The target is bacterial diacylglycerol kinase.

Target sequence: MNRKVILYIATSLDGYIAKPNDDLGFLSIVEQEGEDYGYFKFVESVDTVIMGRKTYDWVMTKVSEFPHADKQSFIITRTARPSIGNTHFYTENLETLIKQLKAETGKNIFIDGGAEIVNELLKANLIDEFIISVIPILVGAGTKLFQDNRPELPLELISAQSFAKGLVQLHYKRI

Starting binder sequence: MKRELTESERAKEEAIRRILSGLGYTDENGKISRESFRRLKESEEYPVLRRFSFGFLYLLRRFLR

The two are predicted to dock like this:
């Protein structure tokens, strides 16, 4: 069983995952009734979610239950907290966690942001596949998905698909 | 077009239903009126729900009356 570490995320065309002040309003550009952009098929393929603490905290200011409560989740933080159901607050080395999970049997591992976690995993070359939904907008400022000063990493194209509202979904794997 | 949900999709649908109920958007049968749906789309919660599920609107149709 070869578990994959998969980044599944949306960006503006110029590479931002959020506008200043964590504003995700630009995602509404591609909102279309009845269209999930492959999200549920992707979620079926995963059993574990990795998320940064800042993203988790932002989410929990708005909803009463963690939307990934149905999965095993690891919230990457420096501050120990008791687990909440299947959601664990992980304070040790992120690279060690990922390597441990890949050694176990299971489904794939979903990297659900934020940018800090993504950058850390990229520096360690621990992301196997990239499913990037490009939103048809240039945002110009905010939180960049991909940061500078990383080793070059060649990728192989698995697929590219366009959608009616101008979203283009790119699927790459590392070589 | 209505298709059969997988087990994973049903689990996510149930989690979303619980969240919507906890926020006060559902009736006792777990359904959302069109008025409540409009309020939801204008709410501070909506961007978060959209982030976790591009398919949120897909599932939301299953909750409408």
């Amino acid at each position: 069983m070869n578990r994959k570490v998969i980044l599944y995320i949306a960006t503006s065309l110029d590479g931002y995952i959020a506008k200043p002040n964590d504003d995700l309003g630009f995602l509404s550009i591609v909102e279309q009734e009845g269209e999930d952009y492959g999200y549920f098929k992707f979620v079926e393929s995963v059993d574990t979610v990795i998320m940064g603490r800042k993203t988790y905290d932002w989410v929990m200011t708005k909803v009463s239950e963690f939307p990934h409560a149905d999965k095993q989740s690891f919230i990457i933080t420096r501050t120990a907290r008791p687990s909440i159901g299947n959601t664990h607050f992980y304070t040790e080395n992120l690279e060690t966690l990922i390597k441990q999970l890949k050694a176990e049997t299971g489904k794939n591992i979903f990297i659900d942001g934020g940018a800090e976690i993504v950058n850390e995993l990229l520096k360690a070359n621990l992301i196997d596949e990239f499913i990037i939904s490009v939103i048809p907008i240039l945002v110009g400022a905010g939180t960049k998905l991909f940061q500078d000063n990383r080793p070059e990493l060649p990728l192989e194209l698995i697929s590219a698909q366009s959608f009616a509202k101008g979203l283009v979904q790119l699927h790459y794997k590392r070589i | 077009m209505k298709r059969e949900l997988t087990e994973s999709e049903r689990a996510k649908e149930e989690a979303i239903r619980r969240i919507l109920s906890g926020l006060g958007y559902t009736d006792e049968n777990g359904k959302i009126s069109r008025e409540s749906f409009r309020r939801l789309k204008e709410s501070e919660e909506y961007p978060v729900l959209r982030r976790f599920s591009f398919g949120f609107l897909y599932l939301l149709r299953r909750f409408l009356r």

All structures and outcomes here are computed predictions, and none has been measured experimentally.

## Mutant 1

Q: Binder Gly22 grazes target Ser64, and binder Glu44 forms a salt bridge with target Lys62. Is Gly22Pro/Glu44Asp likely to gain or lose affinity?

A: Likely neither; predicted affinity holds, and the starting binder remains the parent sequence. Pro22 makes no lasting contact and the shorter Asp44 hardly reaches Lys62, suggesting that this salt bridge is dispensable.

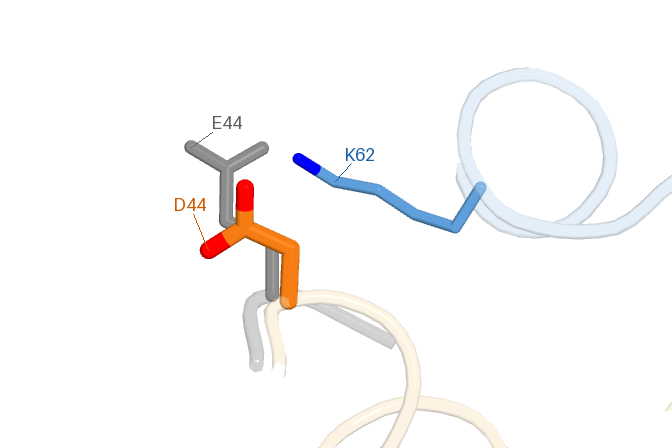
Glu44Asp beside target Lys62, with the old side chain gray, the new one orange and the target blue. Each close-up shows one of several predicted models, with close polar atoms joined by dashes; the description keeps to bonds found in a majority of the models.

## Mutant 2

Q: Binder Glu9 and Leu57 rest against target Phe40 and Glu31, respectively. Does Glu9Ile/Leu57Met make a better binder?

A: No, it is predicted to be no different, so neither replacement is kept. Both contacts persist, and Ile9 also meets target Glu44. These positions seem to accept other greasy side chains.

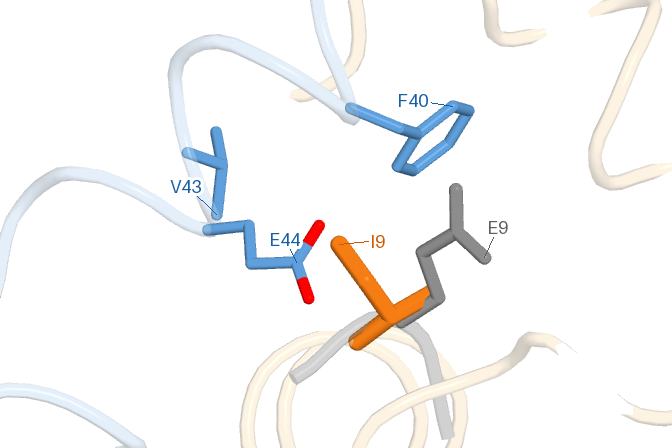
Glu9Ile with target Phe40, Val43 and Glu44.

## Mutant 3

Q: Binder Lys12 touches target Phe40, hydrogen-bonds to Pro67 and His68, and pairs with Asp70. Binder Arg51 touches target Leu24 and holds Asp112 by a salt bridge and a hydrogen bond. Is Lys12Arg/Arg51Asp worse at binding than the parent sequence?

A: Yes, it is predicted to be worse and is dropped. It cannot be placed reliably on the target. Arg12 preserves the charge, so the likelier culprit is Asp51, which could repel Asp112.

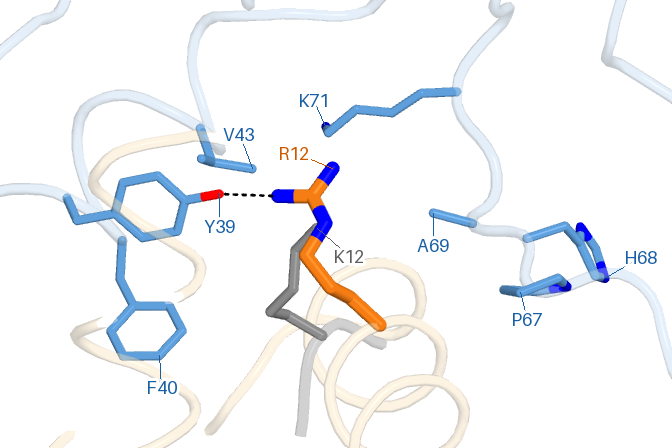
Lys12Arg with target residues including Phe40, Pro67 and His68.

## Mutant 4

Q: Binder Leu23 brushes target Lys62 and Val63, while binder Arg50 lies against target Leu27 and Ser28 and pairs with Glu31. Would Leu23Asn/Arg50Thr bind better or worse than the parent sequence?

A: Worse, by prediction, so the parent sequence stays. The binding geometry is uncertain. Threonine may be too short to cover arginine's patch, though Asn23 could also be responsible.

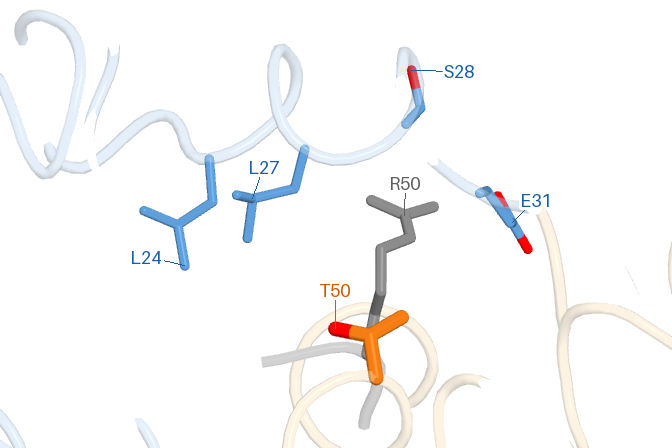
Arg50Thr, overlaid on the parent sequence's pose, with target Leu27, Ser28 and Glu31.

## Mutant 5

Q: In the binder's first helix, Ala11 and Ala15 only just reach target Asp70 and Pro67, respectively. Does Ala11Lys/Ala15Ile improve binding?

A: Yes, predicted binding improves, and this becomes the parent sequence. Lys11 leans on Asp70, and Ile15 covers target Glu65, Pro67, Ala69 and Asp70. Isoleucine probably fills space along this loop while lysine complements its negative charge, but their contributions cannot be separated.

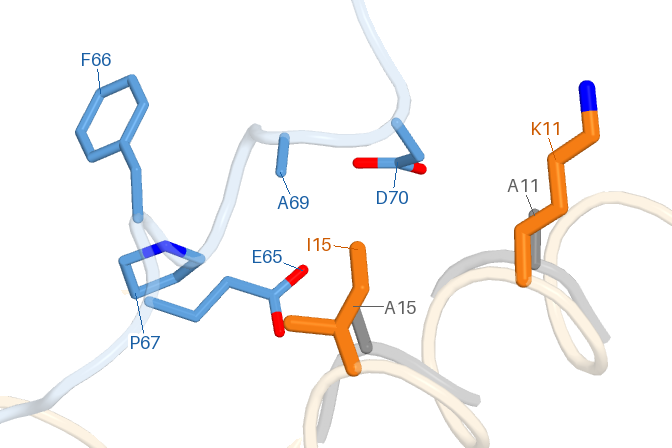
Ala11Lys/Ala15Ile with target Glu65, Pro67, Ala69 and Asp70.

## Mutant 6

Q: Binder Lys12 engages target Phe40, Pro67, His68 and Asp70, and binder Phe54 sits against target Val30, Asp36 and Tyr37. Is Lys12Val/Phe54Gln likely to gain or lose affinity?

A: It is expected to lose a great deal and is discarded. No dependable bound arrangement emerges. Branched valine may fit the helix poorly, or polar glutamine may be unsuited to the ring's place.

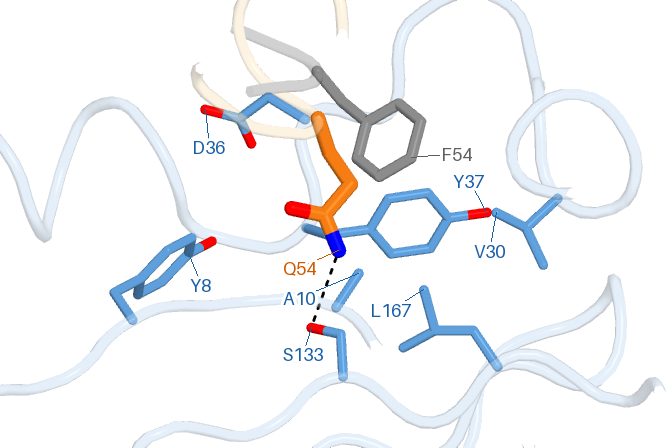
Phe54Gln with target residues including Val30, Asp36 and Tyr37.

## Mutant 7

Q: Binder Arg50 contacts target Leu27, Ser28 and Glu31, while binder Phe54 meets target Val30, Asp36 and Tyr37. Does Arg50Phe/Phe54Pro make a better binder?

A: Yes, it is predicted to, and both replacements enter the parent sequence. Phe50 lies across target Leu27, Val30 and Glu31, and Pro54 meets target Tyr39. Covering the hydrophobic patch may outweigh arginine's lost salt bridge, and proline may suit the start of the binder's fourth helix.

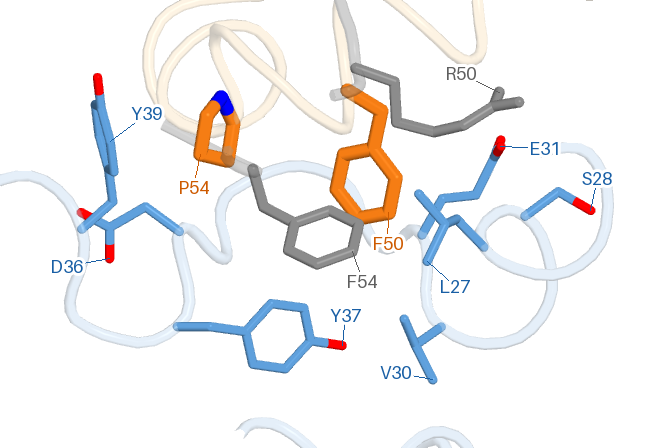
Arg50Phe/Phe54Pro with target Leu27, Val30, Glu31 and Tyr39.

## Mutant 8

Q: Binder Lys12 touches target Tyr39 and Phe40 and makes polar bonds to Pro67 and Asp70. Binder Leu60 rests on target Glu33. Is Lys12Ser/Leu60Ile worse at binding than the parent sequence?

A: No, their computed binding is comparable, and the parent sequence stands. Ser12 retains only Phe40, while Ile60 keeps Glu33. Lysine's polar bonds thus appear optional, and their loss alone probably does not explain mutant 6.

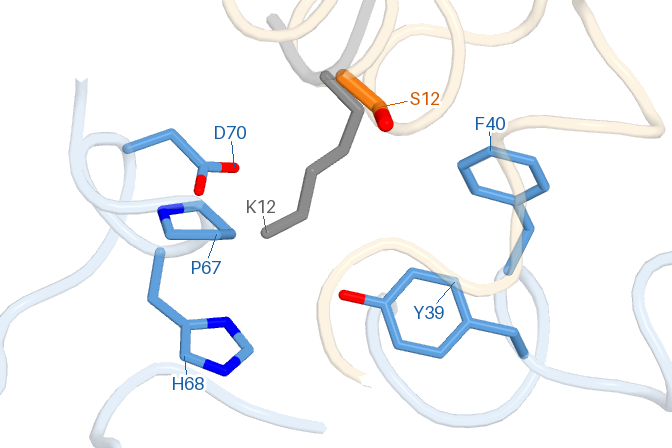
Lys12Ser with target Tyr39, Phe40, Pro67 and Asp70.

## Mutant 9

Q: Ser53, in a binder loop, skims target Pro67, and binder Leu60 contacts target Glu33. Would Ser53Gly/Leu60Asn bind better or worse than the parent sequence?

A: Worse, as modelled, so it is set aside. Gly53 grazes target Tyr39, and Asn60 has no stable partner. Since isoleucine is tolerated at position 60, lost nonpolar packing may matter, although glycine could also loosen the loop.

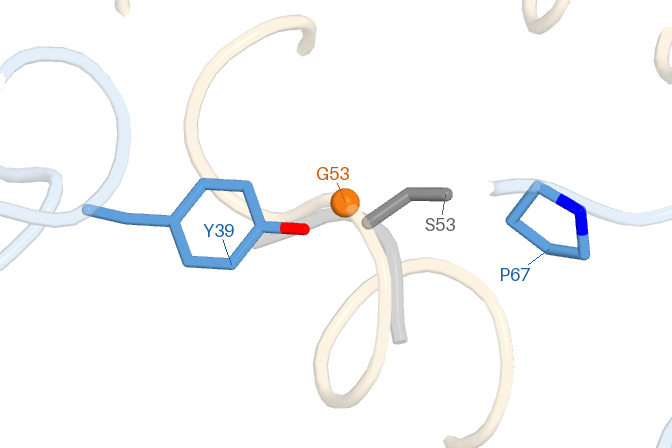
Ser53Gly with target Tyr39 and Pro67.

## Mutant 10

Q: Binder Glu44 pairs with target Lys62, and binder Tyr46 lies against target Glu31 and hydrogen-bonds to it. Does Glu44Tyr/Tyr46Glu improve binding?

A: No, predicted binding is far worse, and neither replacement stays. The mutant's placement is unreliable, but Glu46 would plausibly trade a hydrogen bond for repulsion from Glu31. A bulky ring at position 44 may also hurt.

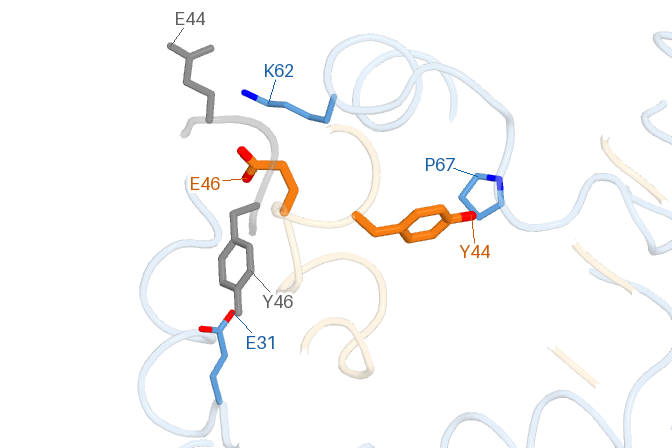
Glu44Tyr/Tyr46Glu with target Glu31, Lys62 and Pro67.

## Mutant 11

Q: Binder Glu9 touches target Phe40, and Lys41, in the binder's second helix, forms a salt bridge with target Glu31. Is Glu9Thr/Lys41Tyr likely to gain or lose affinity?

A: It is expected to lose affinity and is not kept. Thr9 still meets Phe40, whereas Tyr41 scarcely reaches Glu31. Because position 9 also accepts isoleucine, the lost charge pair is the likelier cause.

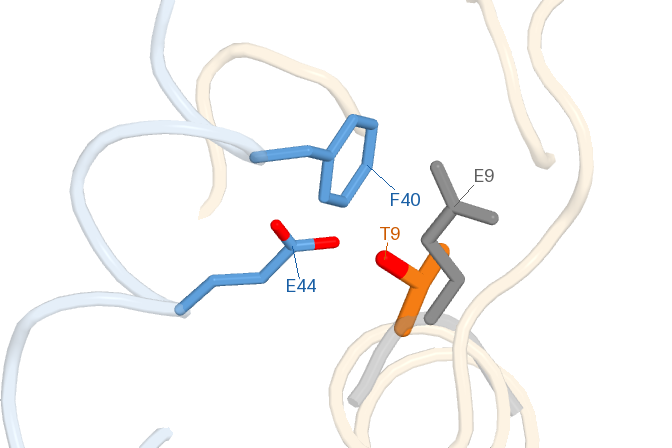
Glu9Thr with target Phe40 and Glu44.

## Mutant 12

Q: Binder Tyr46 hydrogen-bonds to target Glu31, and binder Leu59 nestles against target Phe40. Does Tyr46Gln/Leu59Lys make a better binder?

A: No, a far worse one is predicted, and it is discarded. No trustworthy complex emerges. This second setback on replacing Tyr46 suggests that its ring and hydroxyl matter, though placing a charge against Phe40 could also be costly.

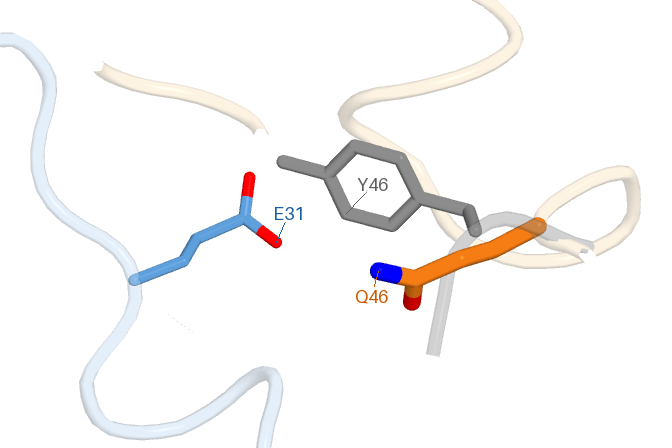
Tyr46Gln, overlaid on the parent sequence's pose, with target Glu31.

## Mutant 13

Q: Binder Arg18 and Glu44 form salt bridges with target Glu65 and Lys62, respectively. Is Arg18Tyr/Glu44Trp worse at binding than the parent sequence?

A: Yes, it is computed to be far worse and is dropped. Its contacts are uncertain, but neither aromatic residue can form a salt bridge. Given that Asp44 is tolerated, bulk at position 44 or the loss of Arg18 seems more harmful than losing the Lys62 pairing.

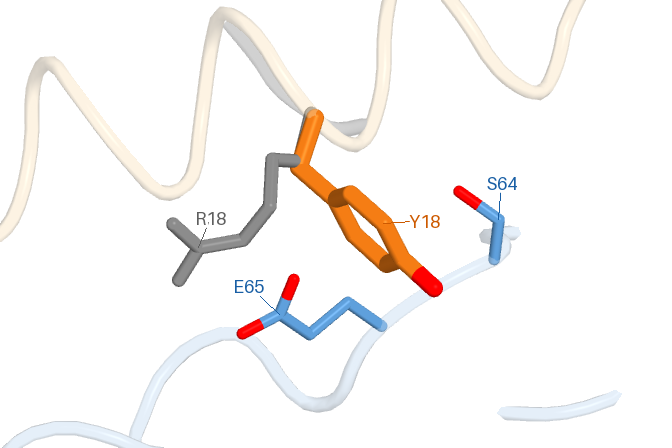
Arg18Tyr, overlaid on the parent sequence's pose, with target Ser64 and Glu65.

## Mutant 14

Q: Binder Lys2 has no persistent target contact, while binder Tyr58 touches target Asp36 and Phe40. Would Lys2Leu/Tyr58Val bind better or worse than the parent sequence?

A: Better, by prediction, and it becomes the parent sequence. Val58 keeps both partners and adds target Gly34 and Glu35, so the smaller side chain may settle closer to that loop. Leu2 makes no lasting contact, though an indirect contribution remains possible.

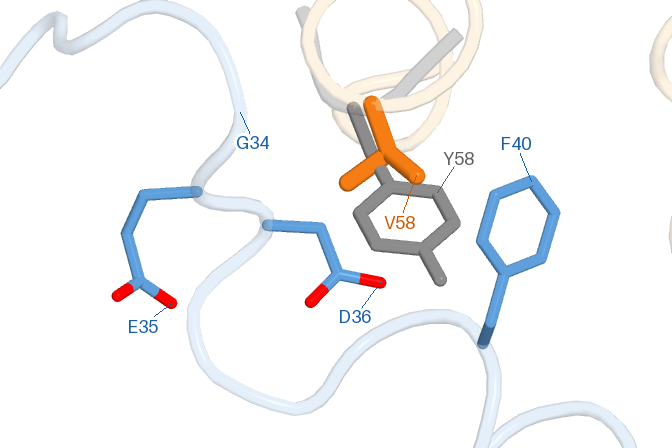
Tyr58Val with target Gly34, Glu35, Asp36 and Phe40.

## Mutant 15

Q: Binder Glu13 and Leu40 make no consistent contact with the target. Does Glu13Ala/Leu40Phe improve binding?

A: No, it is predicted to be roughly neutral and is not adopted. Neither new side chain engages the target, which probably explains the lack of effect.

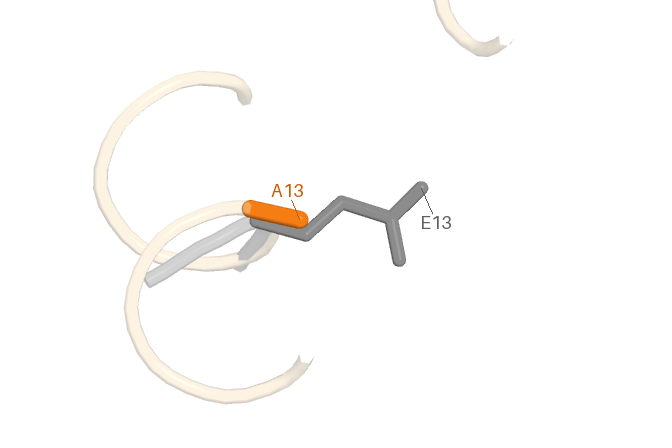
Glu13Ala, with no target residue near enough to draw.

## Mutant 16

Q: Binder Glu45 lightly touches target Lys62, and binder Leu60 rests on target Glu33. Is Glu45Ile/Leu60Ile likely to gain or lose affinity?

A: Likely neither; modelled affinity holds, and the parent sequence stays. Ile45 lies against Lys62, and Ile60 keeps Glu33. Binder Arg61 gains a salt bridge to target Glu33 while binder Tyr46 loses its hydrogen bond to target Glu31, so gains and losses may cancel.

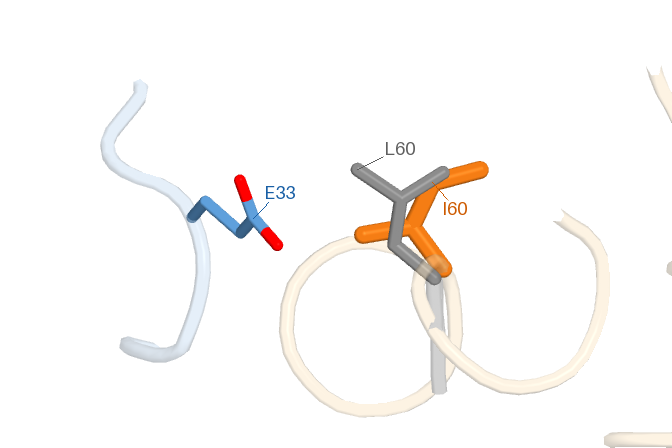
Leu60Ile with target Glu33.

## What the predictions favor

The best design is mutant 14, which carries Lys2Leu/Ala11Lys/Ala15Ile/Arg50Phe/Phe54Pro/Tyr58Val. It is predicted to bind far better than the starting binder, with a confidently modelled interface.

Final sequence: MLRELTESERKKEEIIRRILSGLGYTDENGKISRESFRRLKESEEYPVLFRFSPGFLVLLRRFLR

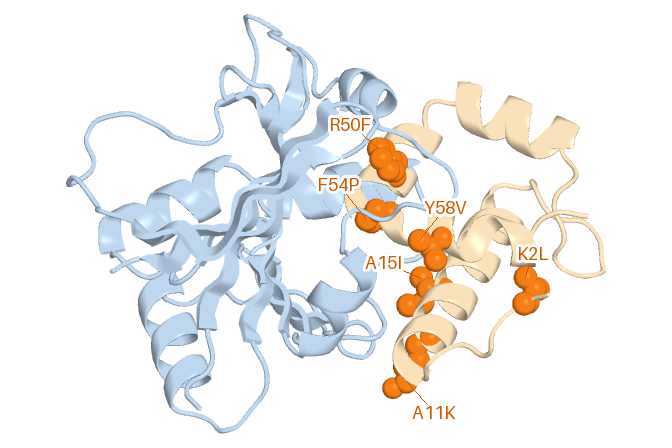
The final complex, with the target pale blue, the binder pale orange and the replaced side chains as orange spheres.

Because replacements come in pairs, preferences at single positions are inferences. Along the binder's first helix, the predictions favor hydrophobic Ile15 flanked by positive Lys11 and Arg18, facing the target's acidic loop from Glu65 to Asp70. Around target Glu31, they favor positive Lys41, hydrogen-bonding Tyr46 and aromatic Phe50 on the binder. Binder Arg51 supplies the charge for target Asp112, and binder Phe52, never varied, sits among target Met51, Val59 and Pro67. In the binder's fourth helix, they favor compact Pro54 and Val58, with nonpolar side chains at 59 and 60 against target Phe40 and Glu33.

The predictions argue against acids at binder positions 46 and 51, aromatic rings in place of the charges at 18, 41 and 44, and polar replacements at 54, 59 and 60.